# Exploring a minibinder against a Paenibacillus metallo-endopeptidase

The target is an ImmA/IrrE family metallo-endopeptidase from Paenibacillus, possibly a single domain of it.

Target sequence: MDLPRLHASKLIQRLGSNDPFELCKAKNITVVYEDLGNIYGYFYKANRISSIHINNRLNEFLARFTCGHELGHNELHPKMNLPFLRQSTLFSISRYEREANHFAVHLLIGENMPFSDETIKHFLLRCGIPQEFHCFYT

Starting binder: NSVLDGMSIKEKKKYLIKEAKKALKTGAPAEELIEIIRLIASVQEEAGHPLIGAEELVKLAPESDLPIILRIAAKQLQ

All structures and binding effects described here are computed, and none has been measured.

## Isoleucine 52 to phenylalanine, proline 62 to histidine

How do aromatic rings fare at these loop positions? The calculation strongly disfavors them and finds no reliable binding arrangement. In the parent, the best design so far, binder Ile52 nestles against target Met80, Leu82 and Tyr96 and forms a backbone hydrogen bond with target Asn81. Phenylalanine may be too bulky there, though losing the binder's rigid Pro62 could also matter.

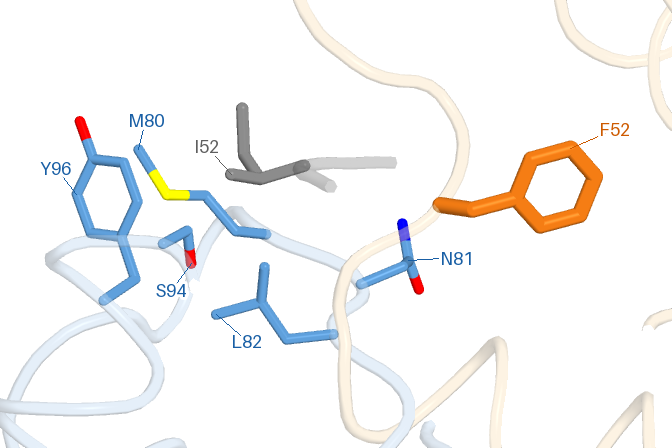
Isoleucine 52 to phenylalanine, overlaid on the parent's pose near target Met80, Leu82 and Tyr96, with the old side chain gray, the new one orange and target residues blue. Each close-up shows one of several predicted models, with close polar atoms joined by dashes; only those that persist from model to model count as bonds in the text.

## Aspartate 65 to glutamine, arginine 71 to valine, glutamine 76 to arginine

What follows from rearranging the charges on the binder's fourth helix? A large predicted loss, with no dependable pose. The parent's Asp65 hydrogen-bonds to target Asn38, and its Arg71 forms a salt bridge with target Glu34. Valine cannot make that bridge, and glutamine may overreach Asn38, but the effects cannot be separated.

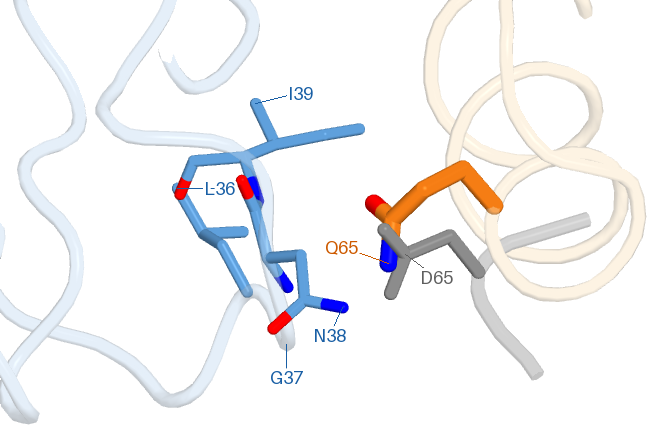
Aspartate 65 to glutamine, near target Gly37 and Asn38.

## Glutamine 44 to methionine, glutamine 76 to phenylalanine, glutamine 78 to glutamate

What happens when these glutamines are replaced? The mutant is predicted to bind more tightly and becomes the parent. Binder Gln76 only grazed the target, whereas Phe76 lies against target Tyr42, Tyr44, Asn81 and Pro83. A ring among rings is a plausible source of the gain, since binder Met44 and Glu78 make little contact, though it is not tested alone.

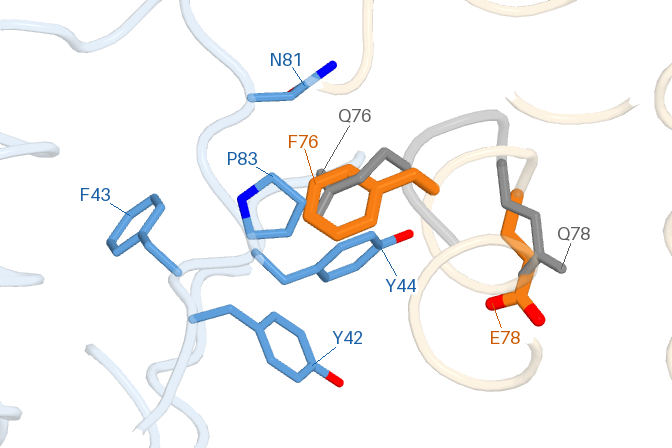
Glutamine 76 to phenylalanine and glutamine 78 to glutamate, near target Tyr42, Tyr44 and Pro83.

## Leucine 51 to lysine, leucine 57 to asparagine

Can polar residues stand in for these leucines? By the model, this mutant is far less likely to bind. Binder Asn57, in the third helix, gains hydrogen bonds to target Arg86. But Lys51 loses the leucine's contact with target Asn81, and the backbone bonds from binder His49 and Ile52 to that residue disappear. The new bonds apparently cannot compensate for a loosened loop.

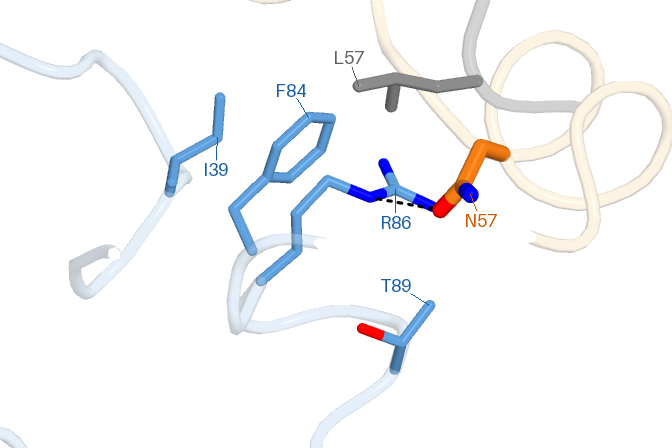
Leucine 57 to asparagine, near target Phe84 and Arg86.

## Leucine 57 to serine, isoleucine 69 to methionine

Does a smaller residue at 57, paired with a flexible one at 69, matter? The prediction is essentially unchanged, and the parent stays. Both binder residues still touch target Phe84, while target Arg86 trades its contact with position 57 for a salt bridge to binder Asp65. Position 57 can evidently be polar here, which casts suspicion on Lys51 in the previous mutant.

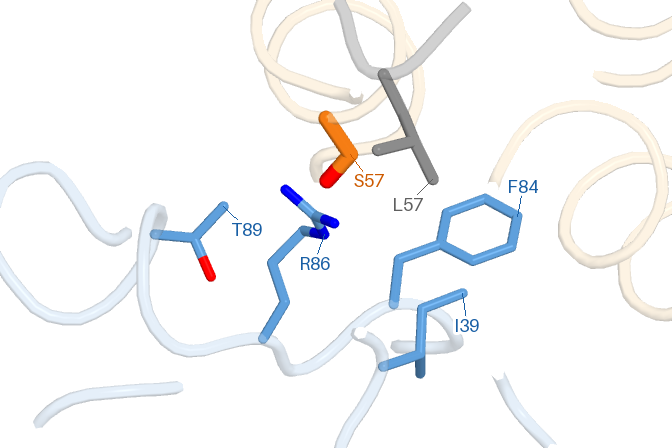
Leucine 57 to serine, near target Phe84 and Arg86.

## Leucine 51 to methionine, leucine 57 to valine, phenylalanine 76 to glycine

How does this combination compare? It is predicted to bind more weakly. Binder Gly76 has no side chain to lay against the target's tyrosines, and Met51 moves from target Asn81 to Phe84, which Val57 also touches. The binder shifts and loses its backbone bonds to Asn81, perhaps because the residues that flanked it have both changed.

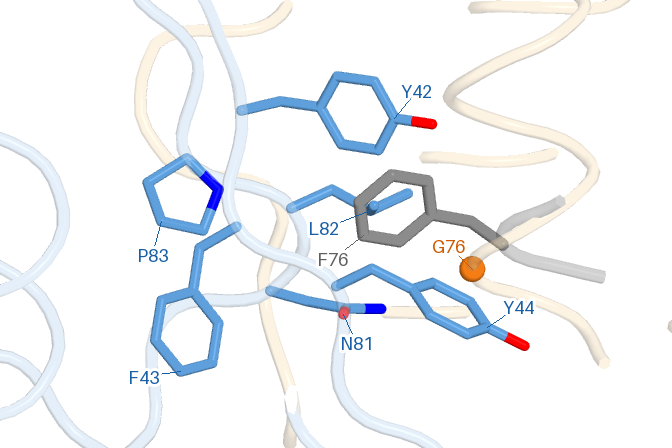
Phenylalanine 76 to glycine, near target Tyr42, Tyr44 and Pro83.

## Leucine 51 to glutamine, isoleucine 68 to alanine

What if these hydrophobic side chains become polar or small? The predicted effect is strongly negative. Binder Ile68, in the fourth helix, rested on target Leu36, which alanine hardly reaches. Gln51 only brushes target Asn81, the pose moves, and the loop's backbone bonds are lost again. Weakened packing at either site could be responsible.

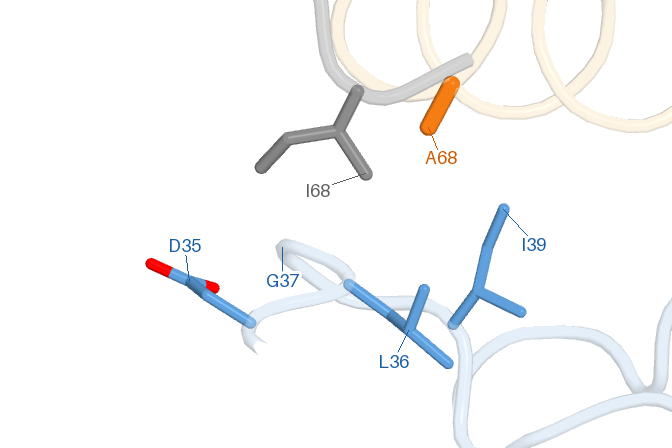
Isoleucine 68 to alanine, near target Leu36 and Ile39.

## Isoleucine 72 to leucine, phenylalanine 76 to leucine

Is one hydrophobic side chain as good as another? The calculation disfavors this mutant. Binder Leu72 keeps target Tyr42 but gives up Ile39 and Phe84, while Leu76 keeps target Tyr44 and Asn81 but gives up Tyr42 and Pro83. Shape seems to matter along this helix, as well as greasiness.

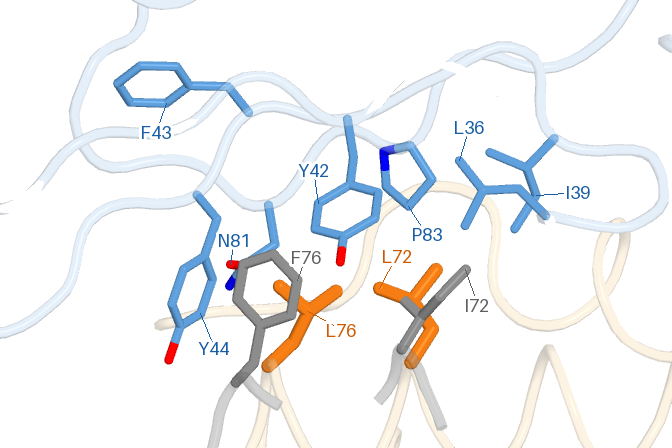
Isoleucine 72 to leucine and phenylalanine 76 to leucine, near target Ile39, Tyr42 and Tyr44.

## Proline 50 to aspartate, leucine 51 to lysine, lysine 75 to glutamate

What do charges in the loop and a charge reversal on the helix bring? The result is a predicted loss. Binder Glu75 hydrogen-bonds to target Tyr42 but lacks the lysine's backbone bond with target Tyr44. Neither Asp50 nor Lys51 holds on to the target, and the binder shifts. Once more, its backbone bonds to target Asn81 vanish.

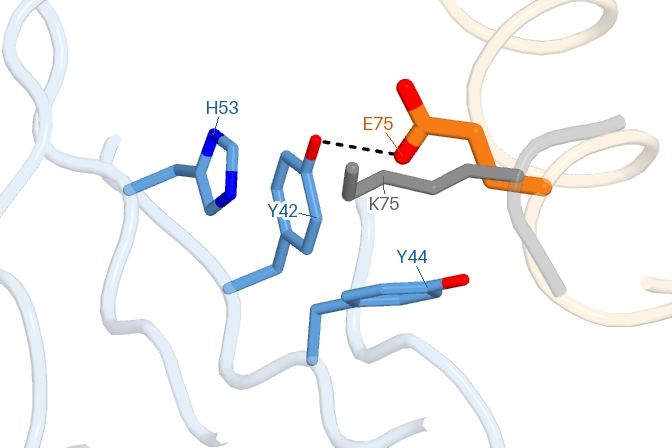
Lysine 75 to glutamate, near target Tyr42 and Tyr44.

## Proline 50 to aspartate, aspartate 65 to threonine, isoleucine 68 to serine

Will short polar side chains serve at these positions? The mutant is much less likely to bind, by the model, which settles on no trustworthy pose. The changes remove the binder's carboxylate beside target Asn38, its hydrophobic cover for target Leu36 and a proline that probably stiffens its loop. Any of these could contribute.

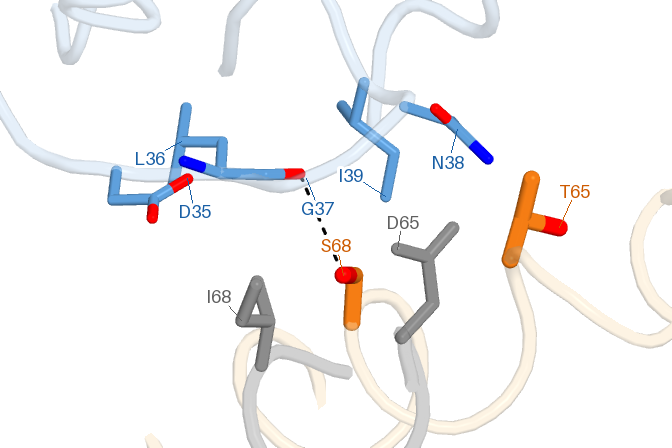
Aspartate 65 to threonine and isoleucine 68 to serine, near target Leu36 and Asn38.

## Leucine 39 to glutamine, methionine 44 to threonine

What comes of making the binder's second helix more polar? The calculation favors it, and both changes carry forward. Neither new residue steadily touches the target, so direct contact does not explain the gain. The effect may pass through the nearby binder loop, where His49 and Pro50 gain hydrogen bonds to target Asn81 and Leu51 reaches target Pro83.

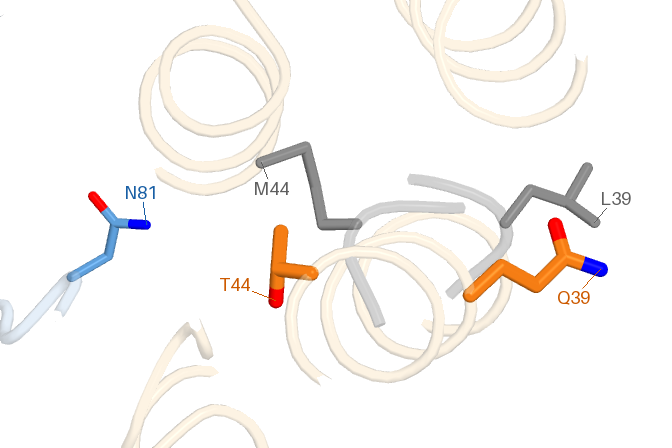
Leucine 39 to glutamine and methionine 44 to threonine, with target Asn81.

## Leucine 51 to tyrosine, leucine 57 to isoleucine

How do a ring at 51 and an isomer at 57 perform? Predicted binding is about the same, so the parent is retained. Binder Tyr51 keeps target Pro83 while letting go of Asn81, and Ile57 keeps target Pro83 and Leu85 while letting go of Ile39. The loop's backbone bonds survive, suggesting that tyrosine supports it adequately.

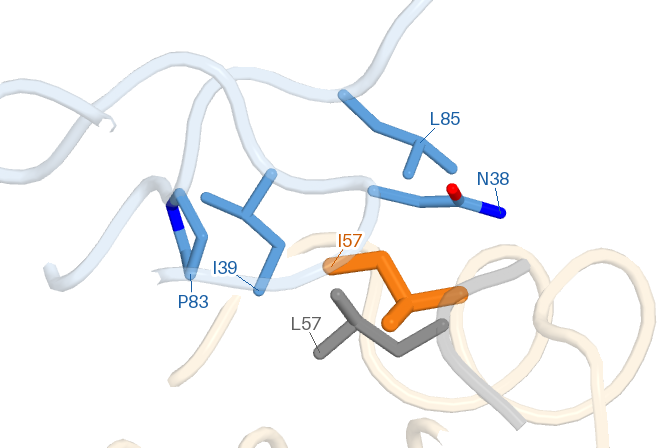
Leucine 57 to isoleucine, near target Pro83 and Leu85.

## Isoleucine 52 to valine, isoleucine 69 to leucine

Can such conservative changes make a difference? They give a predicted gain, and this mutant becomes the parent. Binder Val52 retains the contacts with target Met80, Asn81 and Leu82 and adds Tyr96, perhaps because a smaller side chain seats better. Binder Leu69 rests on target Ile39, which isoleucine only skimmed. Either change may deserve the credit.

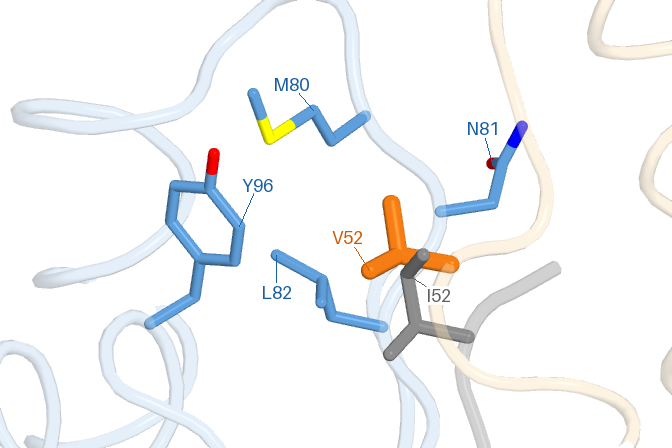
Isoleucine 52 to valine, near target Met80, Leu82 and Tyr96.

## Glycine 48 to glutamine, lysine 75 to tryptophan

What does extra bulk do at these sites? The mutant is predicted to bind far more weakly. Binder Lys75 lay along target Tyr42 and Tyr44, but tryptophan keeps only Tyr44, and binder Glu78 loses its hydrogen bond to that tyrosine. Gln48 remains barely in reach of target Lys79, though replacing a glycine might strain the binder's loop.

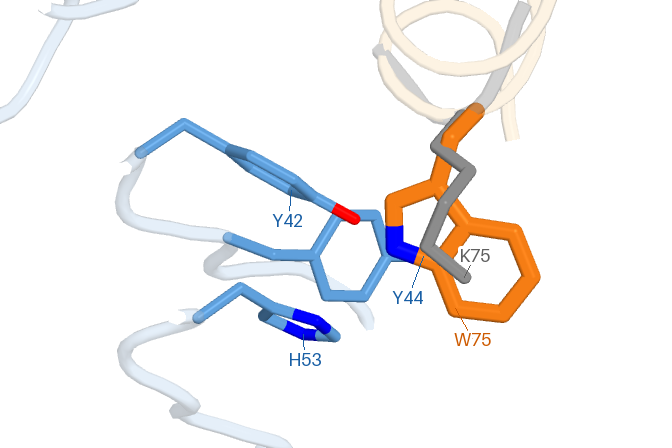
Lysine 75 to tryptophan, near target Tyr42 and Tyr44.

## Alanine 61 to leucine, lysine 75 to phenylalanine

How about a single ring at 75 and a longer loop residue at 61? The predicted effect is neutral, and neither is kept. Binder Phe75 touches target Tyr42 and Tyr44 as lysine did, suggesting that positive charge is dispensable there. Binder Leu61 newly reaches target Ile39 and Leu85, yet the added contact brings no net benefit.

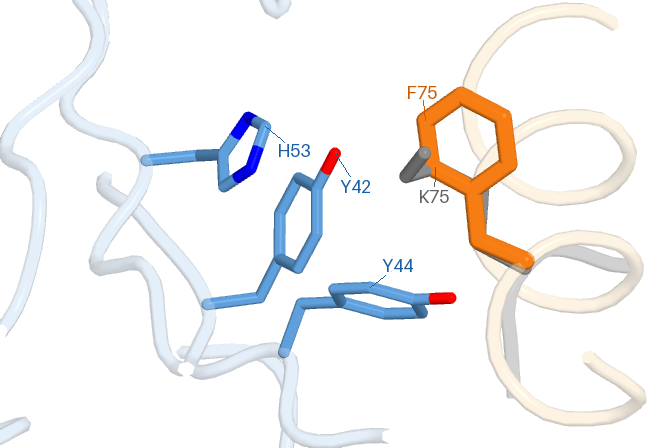
Lysine 75 to phenylalanine, near target Tyr42 and Tyr44.

## Valine 52 to isoleucine, leucine 57 to serine, phenylalanine 76 to tyrosine

What happens when two previously seen residues return alongside a new hydroxyl? The calculation strongly disfavors the combination. Binder Ile52 loses target Tyr96, and Ser57 exchanges target Pro83 and Leu85 for Phe84. Tyr76 hydrogen-bonds to the backbone of target Phe43 but leaves Tyr42. Since Ile52 and Ser57 were tolerated earlier, the tyrosine or the changed context may be responsible.

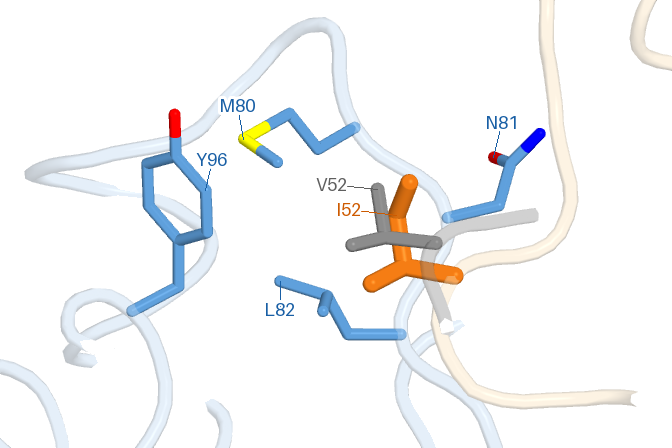
Valine 52 to isoleucine, near target Met80, Leu82 and Tyr96.

## Arginine 71 to histidine, glutamate 78 to aspartate

Can shorter relatives do the same jobs? The model predicts a large loss. Binder Asp78 preserves the glutamate's contacts with target Tyr44. His71, however, loses the arginine's salt bridge to target Glu34 and its hydrogen bond to the backbone of target Asp35. Being shorter and mostly uncharged, histidine is the likelier cause.

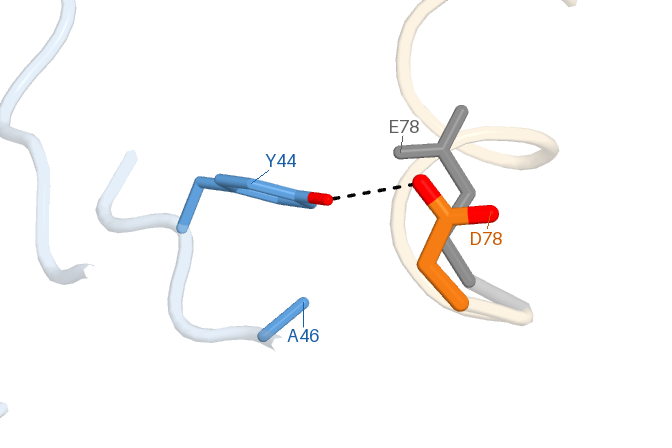
Glutamate 78 to aspartate, near target Tyr44 and Ala46.

## The resulting design and what the predictions favor

The best design carries Gln39, Thr44, Val52, Leu69, Phe76 and Glu78. It is predicted to bind far more tightly than the starting binder, with a confidently modelled interface.

Final binder: NSVLDGMSIKEKKKYLIKEAKKALKTGAPAEELIEIIRQIASVTEEAGHPLVGAEELVKLAPESDLPILLRIAAKFLE

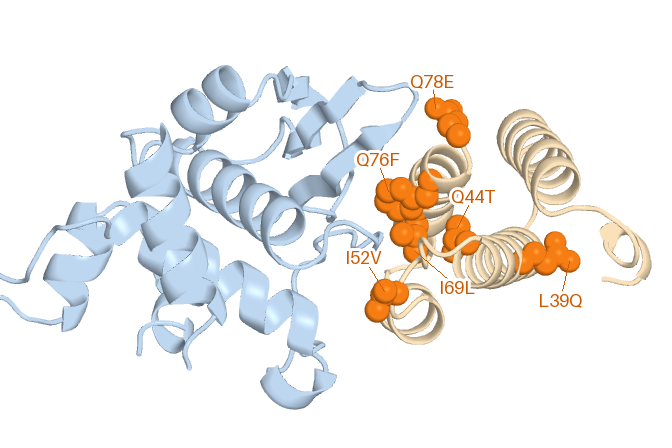
The final complex, with the target pale blue, the binder pale orange and side chains that differ from the start as orange spheres.

The predictions favor a binder loop whose backbone, at His49, Pro50 and Val52, hydrogen-bonds to target Asn81. Position 51 suits leucine or tyrosine, and position 52 a compact branched side chain facing target Met80, Leu82 and Tyr96. Polar residues are favored at binder positions 39 and 44, outside the interface.

Along the binder's fourth helix, the calculations favor Asp65 beside target Asn38 and a long, positive Arg71 for target Glu34. Ile68, Leu69 and Ile72 provide aliphatic cover for target Leu36, Ile39 and Tyr42. Phenylalanine suits position 76, between target Tyr42 and Pro83, while lysine or phenylalanine at 75 lies along the target's tyrosines, and Glu78 bonds to target Tyr44.

The predictions argue against lysine or glutamine at binder position 51, a ring at 52, small residues at 68, tryptophan at 75, and replacing Asp65, Arg71 or Phe76. Because every mutant combines changes, these preferences remain inferences. Throughout, a new hydrogen bond rarely seems to make up for disturbed packing or a loosened hold on target Asn81.